Interviewer: How does a small helical binder grip a site made largely of loops, where polar groups mingle with hydrophobic side chains? The target is an FMN-dependent NADH-azoreductase from Bacillaceae.

Target sequence: MTKQHSIILINGSMNEHSLTKKLLQNIADKLKNQANVSIIDVRELQLPVYDPGMEPPDAVLKLSKELKNADGVIAASPEYHGSFTGSMKNLLDFFGAQEFEQKPIGLATVTGGMKSGTNTLNHLRLVFRNLHGNVIPAQFAISQKETTASLKLDEETDLRLVKFVQSFEDEVTKQHLFNEHRRTEPS

Starting 65-residue minibinder: MRFDSFDDLFDYGYEEQRAEYRRRNGDYDDFSTLDRILNDVYDEAKEVWDREGGSVSSDSWRRYL

Modelled complex:
């Protein structure tokens, strides 16, 4: 009953000082009292372009093991040209259902202006569902016009983010309790 | 004006560069471009911040850039 959940946050931005990174750091701060949180920067993995015939890089093998053991994942991407980043898609191409099946997945995006981020979030949702992830209904979008470069959030926006994180935590807990129940059920 | 917080300096620098970009290119806000501006401004603000030992004036910021 004292096991802390393991949560992986995936940053799809290739920008070292991105708003997406700062958003995930804020999310991590909100989670840290109840979970062991790791942020994975796709930029830092320096992955080759996926080729199904290649040997997986060591970084992919390490991350695969961490994903398999994670109780939940939050993926965040800036919106480039109406969708999530090519680097995020490239990362996800290295994995399959083994890493994500039935795992709670939260989605977030940062946009440049007038767009709500709906397309980016929908595109991410389709990819993670194809990987058999349990993509939760709640999602989060923020425009760079709604915040500052350092991600100073007003009270209303922070409350929206708190509610997203709470929804994600609830889904992680529900899935854990369900998994515990199934493990103890007679066949 | 005077910045005693790096985040305030970074925010100021970004808004200045974003405004300049809009003056030259119009009201087009492609986020991939804005993301590059964020990174460039961060590096420049960090350099000035470290050089000045914190507490940077807006005039010092412009003179170093």
């Amino acid at each position: 009953m004292t096991k802390q959940h393991s949560i992986i946050l995936i940053n799809g931005s290739m920008n070292e000082h991105s708003l997406t990174k700062k958003l995930l750091q804020n999310i991590a701060d909100k989670l840290k009292n109840q979970a062991n949180v790791s942020i994975i920067d796709v930029r830092e993995l320096q992955l080759p372009v996926y080729d199904p015939g290649m040997e997986p890089p060591d970084a992919v093998l390490k991350l695969s093991k961490e994903l398999k053991n994670a109780d939940g994942v939050i993926a965040a991407s800036p919106e480039y040209h109406g969708s999530f980043t090519g680097s995020m898609k490239n990362l996800l191409d290295f994995f399959g259902a083994q890493e994500f099946e039935q795992k709670p997945i939260g989605l977030a995006t940062v946009t440049g202006g007038m767009k709500s981020g709906t397309n980016t979030l929908n595109h991410l949702r389709l990819v993670f569902r194809n990987l058999h992830g349990n993509v939760i209904p709640a999602q989060f979008a923020i425009s760079q016009k709604e915040t500052t470069a350092s991600l100073k959030l007003d009270e209303e926006t922070d409350l929206r983010l708190v509610k997203f994180v709470q929804s994600f935590e609830d889904e992680v807990t529900k899935q854990h309790l369900f998994n515990e129940h199934r493990r103890t059920e007679p066949s | 004006m005077r910045f005693d917080s790096f985040d305030d300096l970074f925010d100021y620098g970004y808004e200045e560069q974003r405004a300049e970009y809009r003056r030259r290119n119009g009201d087009y806000d492609d986020f991939s471009t804005l993301d590059r501006i964020l990174n460039d401004v961060y590096d420049e603000a960090k350099e000035v911040w470290d050089r000045e030992g914190g507490s940077v004036s807006s005039d010092s910021w412009r003179r170093y850039l």

Designer: Structures and outcomes here are all computed, with each effect judged from a predicted interface rather than measured. Each variant is built on and compared with the template, the best design so far.

Interviewer: Binder loop residue Asp27 has no steady target contact. True or false: aspartate 27 to proline weakens binding.

Designer: True, predicted binding is far weaker. No reliable bound arrangement emerges. Contacts don't explain this, though proline may distort the loop.

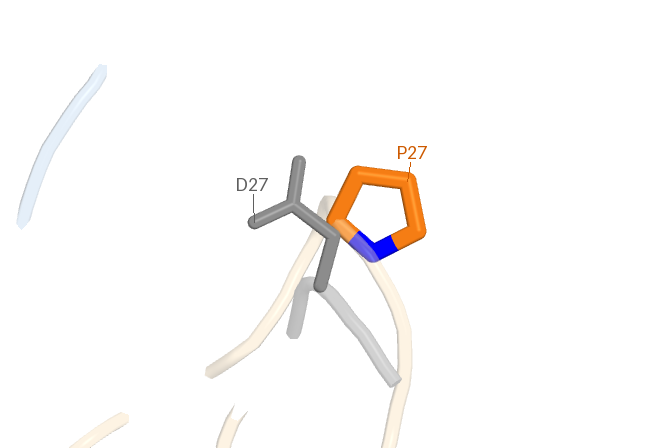
Aspartate 27 to proline, overlaid on the template, with the old side chain gray, the new orange, and no target residue (otherwise blue) within range. These views use one predicted model apiece and draw its polar contacts as dashes; a bond that most other predictions lack is treated as absent in the text.

Interviewer: Binder Asp30, in the same loop, grazes target His81. Does the aspartate 30 to serine variant bind less well?

Designer: Yes, less well in the prediction. Serine makes no lasting contact, and binder Ser32 and Leu34 lose target Tyr80 and Gly112 respectively. Aspartate may help position the second helix.

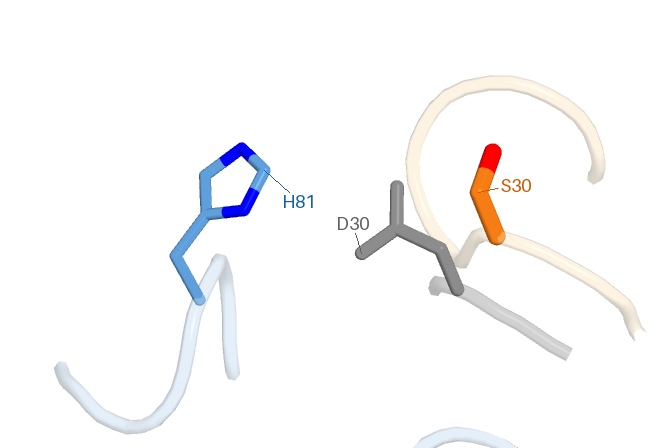
Aspartate 30 to serine, beside target His81.

Interviewer: True or false: changing that same aspartate 30 to glutamate loosens binding.

Designer: True, modelled binding is much looser, and the binder's placement becomes uncertain. The charge is unchanged, so aspartate's shorter reach probably matters too.

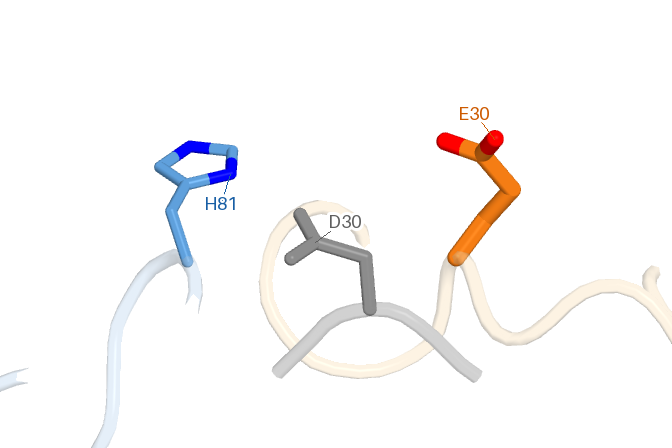
Aspartate 30 to glutamate, overlaid on the template near target His81.

Interviewer: Binder Leu38, in the second helix, rests against target Leu19 and Ala149. Is leucine 38 to phenylalanine predicted to be an improvement?

Designer: No, a large step backward, with no dependable docking. The ring may be too bulky for this space.

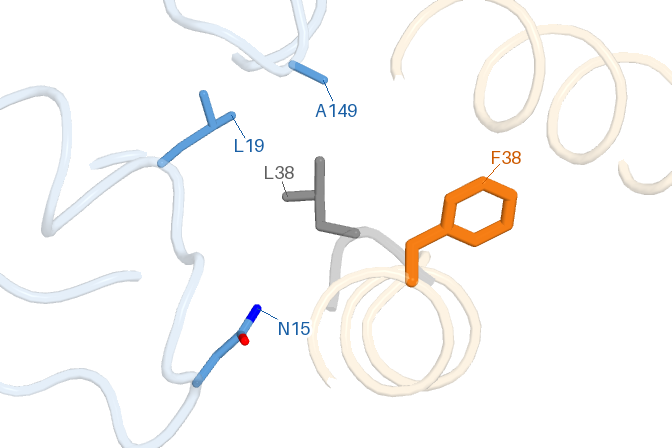
Leucine 38 to phenylalanine, overlaid on the template near target Asn15, Leu19 and Ala149.

Interviewer: One turn earlier, binder Leu34 touches target Gly112 and Gln144. With leucine 34 to isoleucine, would binding suffer?

Designer: No, predicted binding improves, and this becomes the template. Isoleucine keeps only Gln144, while binder Asp30 settles against target His81. Branching nearer the backbone may seat the helix better.

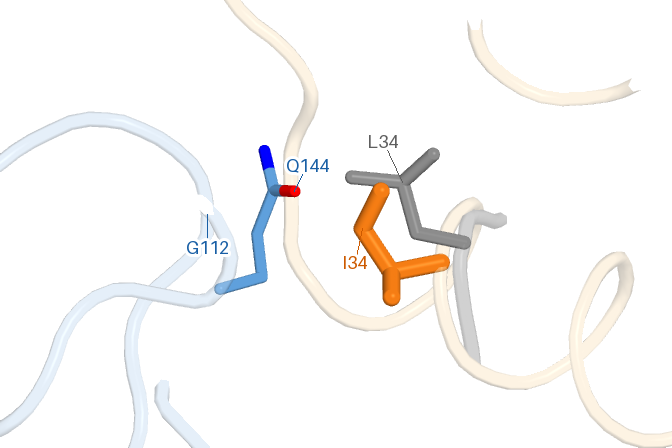
Leucine 34 to isoleucine, with target Gly112 and Gln144.

Interviewer: Farther along that helix, binder Tyr42 leans on target His17. What's the verdict on tyrosine 42 to glutamate?

Designer: Strongly unfavorable, with much weaker computed binding and no trustworthy placement. A carboxylate probably cannot replace the ring's broad surface against histidine.

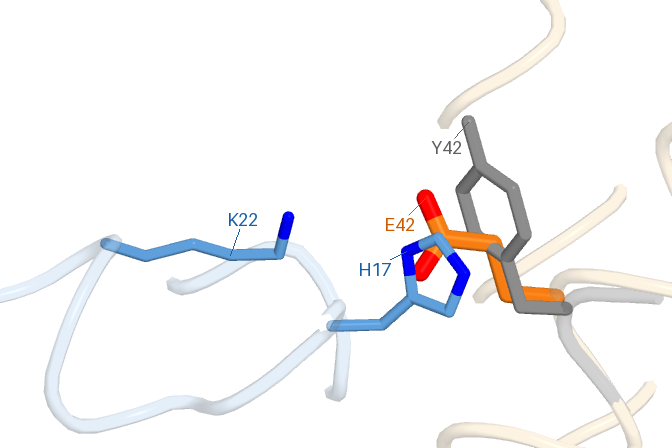
Tyrosine 42 to glutamate, overlaid on the template near target His17 and Lys22.

Interviewer: Binder Phe31, early in the second helix, nestles among target Leu19, Pro78, Tyr80, Val110, Thr111, Gly112 and Gln144. True or false: phenylalanine 31 to methionine makes a weaker binder.

Designer: False; predicted binding barely shifts, and the template stays. Methionine reaches all those partners except Leu19, suggesting that a flexible hydrophobic chain can also fill this pocket.

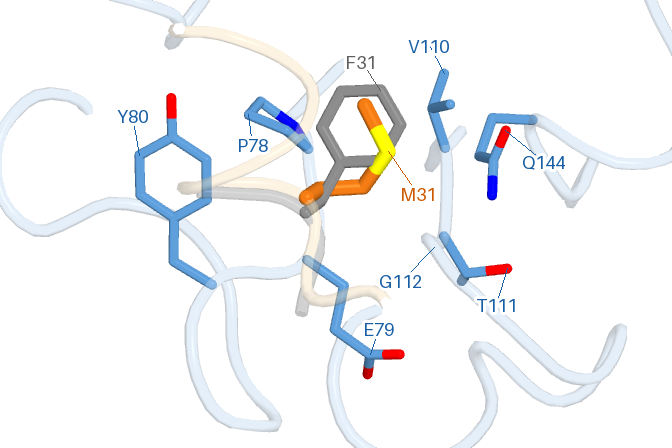
Phenylalanine 31 to methionine, with target residues including Pro78, Tyr80 and Val110.

Interviewer: On that helix, binder Asp35 hydrogen-bonds to target Asn15 and Tyr80. Does the aspartate 35 to threonine variant bind less well?

Designer: Yes, it is expected to bind less well. Threonine touches Asn15 but loses the hydrogen bonds, and binder Asp30 releases target His81. Contacts gained elsewhere apparently cannot compensate.

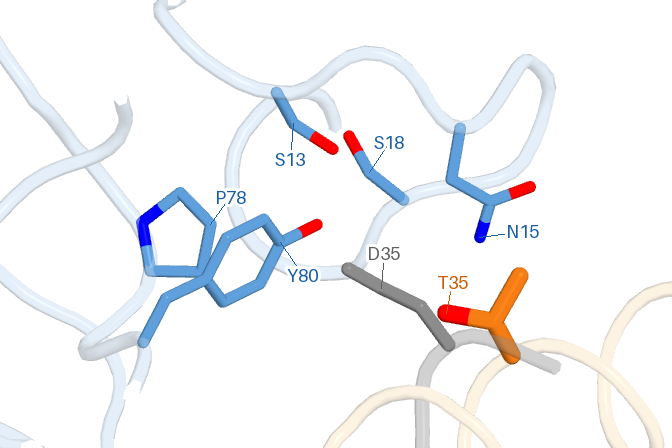
Aspartate 35 to threonine, with target residues including Asn15 and Tyr80.

Interviewer: Take aspartate 4 to glutamate, phenylalanine 10 to tyrosine and aspartate 29 to proline together. In the binder's loops, Asp4 has no steady partner and Asp29 skims target Gly112 and Gly113. Its first-helix Phe10 meets target Ala149 and Ser150. True or false: this variant binds less tightly.

Designer: False; it is predicted to bind more tightly, and all three substitutions carry forward. Glu4 stays unengaged, Tyr10 keeps Ala149, and Pro29 forms a backbone hydrogen bond with Gly113. Binder Asn39 gains target His17, though hydrogen bonds to target Gln144 and His81 disappear. Proline may brace the loop, but no single substitution can take the credit.

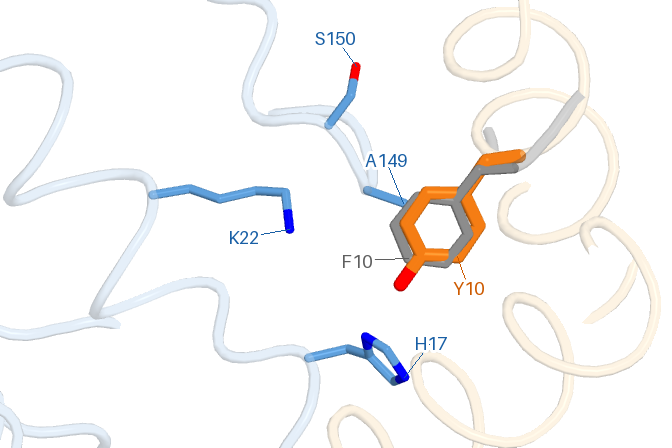
Phenylalanine 10 to tyrosine, with target His17, Lys22, Ala149 and Ser150.

Interviewer: Binder loop residue Tyr28 lies against target Gly113 and Met114. Is tyrosine 28 to glutamine a predicted improvement?

Designer: No, a step backward. Glutamine holds neither partner, and binder Pro29 loses its backbone bond. The ring probably helps keep the two loops together.

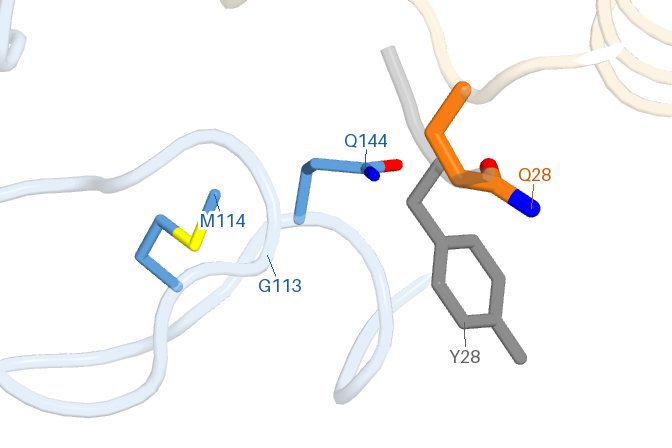
Tyrosine 28 to glutamine, with target Gly113, Met114 and Gln144.

Interviewer: Binder Tyr10 contacts target Ala149. Would binding suffer with tyrosine 10 to leucine?

Designer: Yes, modelled binding suffers. Leucine retains Ala149, but binder Pro29 loses its backbone bond and binder Asn39 leaves target His17. The larger ring may support the binder's overall orientation.

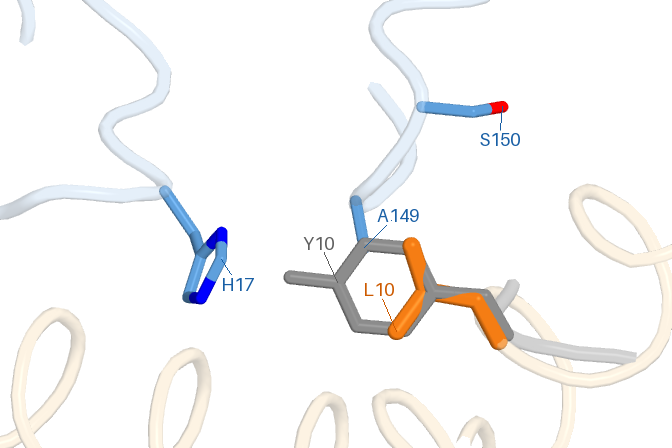
Tyrosine 10 to leucine, with target His17, Ala149 and Ser150.

Interviewer: In the binder's first helix, Tyr10 touches target Ala149, Asp11 bonds with target Thr148, Ala149, Ser150 and Lys152, and Arg18 hydrogen-bonds to target Gln144. What's the verdict on combining tyrosine 10 to histidine, aspartate 11 to histidine and arginine 18 to leucine?

Designer: Unfavorable, with weaker predicted binding. Both histidines keep Ala149 and His11 still touches Thr148, but Leu18 only brushes Gln144. Salt bridges from binder positions 8 and 11 to Lys152 vanish. The thinner polar network is a plausible cause, though the individual effects cannot be separated.

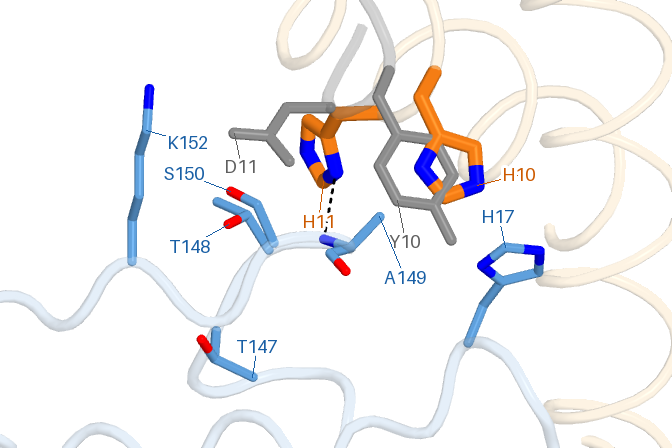
Aspartate 11 and tyrosine 10 to histidine, with target residues including Thr148, Ala149, Ser150 and Lys152.

Interviewer: Binder Ser32, in the second helix, touches target Tyr80. True or false: serine 32 to glutamine weakens binding.

Designer: False, computed binding strengthens, and this becomes the template. Glutamine keeps Tyr80 and also contacts and hydrogen-bonds to target His81. Its longer side chain probably spans a gap that serine cannot.

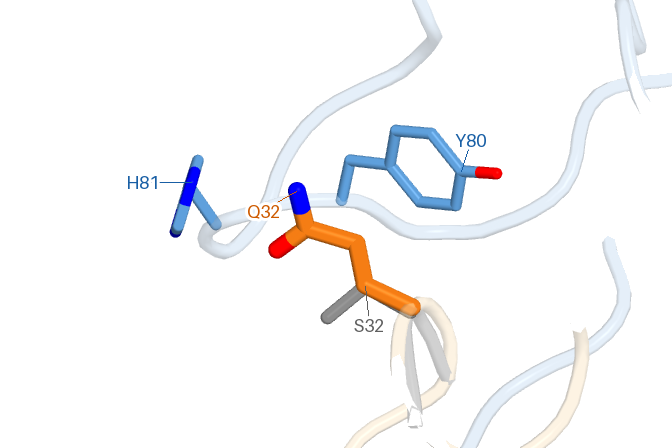
Serine 32 to glutamine, with target Tyr80 and His81.

Interviewer: Now combine tyrosine 10 to leucine, phenylalanine 31 to tyrosine and glutamine 32 to tyrosine. The old residues meet the target's Ala149, hydrophobic pocket, and Tyr80 and His81, respectively. Does this variant bind less well?

Designer: Yes, far less well in the prediction. Those contacts largely persist, and binder Tyr31 hydrogen-bonds to target Leu19's backbone, but binder Asn39 loses target His17. Leu10 is already unfavorable alone. Burying a hydroxyl and losing glutamine's hydrogen bond may add to the cost.

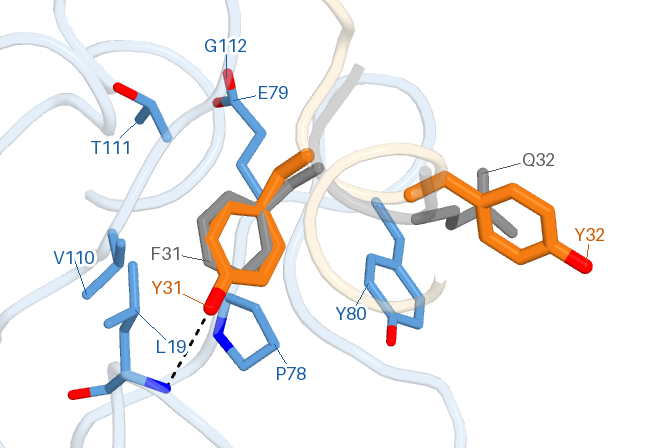
Phenylalanine 31 and glutamine 32 to tyrosine, with target residues including Leu19, Pro78 and Tyr80.

Interviewer: Binder loop residue Ser5 has no stable target partner. True or false: the serine 5 to threonine variant binds less tightly.

Designer: False; predicted binding is roughly equal, so serine stays. Threonine is likewise unengaged, which may explain the tolerance, although binder Leu38 slips off target Leu19.

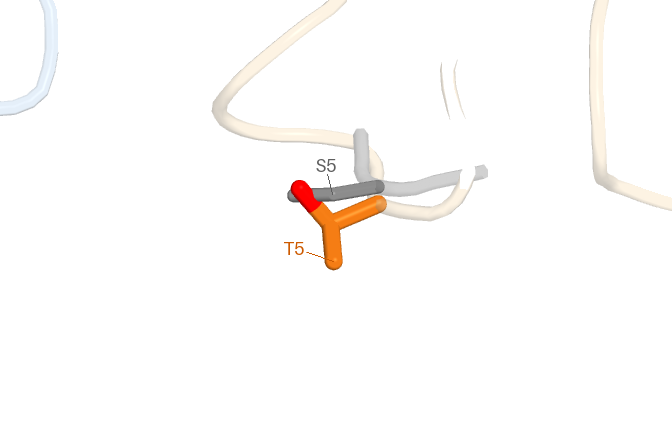
Serine 5 to threonine, with no target residue close enough to draw.

Interviewer: Binder Phe31 sits against target Leu19, Pro78, Val110, Thr111 and Gly112. Is phenylalanine 31 to proline predicted to improve on the template?

Designer: No, it is a major setback. Proline touches only target Tyr80, and binder Arg18 and Tyr28 also shed contacts. It probably leaves the pocket unfilled and may alter the helix's start.

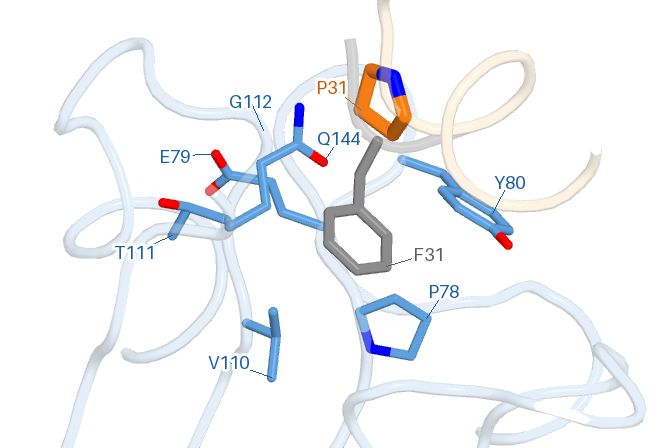
Phenylalanine 31 to proline, with target residues including Pro78, Tyr80 and Val110.

Interviewer: Which design comes out best overall?

Designer: The one carrying Glu4, Tyr10, Pro29, Gln32 and Ile34. Its interface is confidently modelled, and its predicted binding is far better than the starting design's.

Final sequence: MRFESFDDLYDYGYEEQRAEYRRRNGDYPDFQTIDRILNDVYDEAKEVWDREGGSVSSDSWRRYL

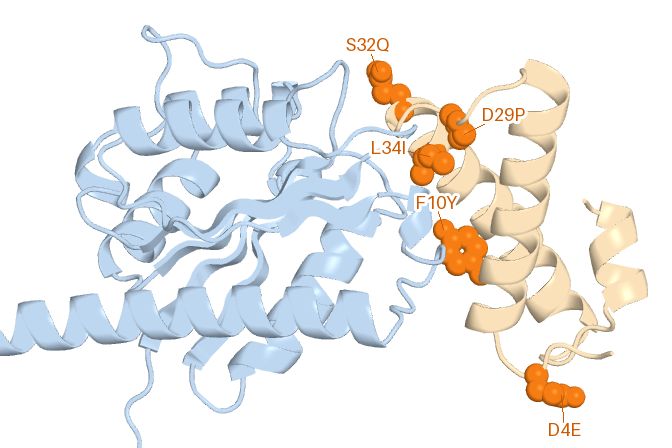
The final complex, with the target pale blue, the binder pale orange, and side chains differing from the start as orange spheres.

Interviewer: What does this target want from a binder?

Designer: The predictions favor a hydrophobic anchor at binder position 31, phenylalanine or methionine, in the pocket around target Pro78 and Val110. Along that helix, they prefer isoleucine at 34, leucine at 38 and tyrosine at 42. Tyrosines at 10 and 28 supply flanking contacts, and Pro29 belongs to a favorable combination.

For polar contacts, they favor binder Asp35 against target Asn15 and Tyr80, binder Gln32 reaching target His81, and a short acidic side chain at binder position 30. Binder Asp11 and Arg18 hold the target's stretch from Gln144 to Lys152, though their value is inferred from a combined change.

On the binder, the predictions argue against proline at 27 or 31, serine or glutamate at 30, threonine at 35, a bulky ring at 38, and giving up the aromatic side chains at 10, 28 or 42.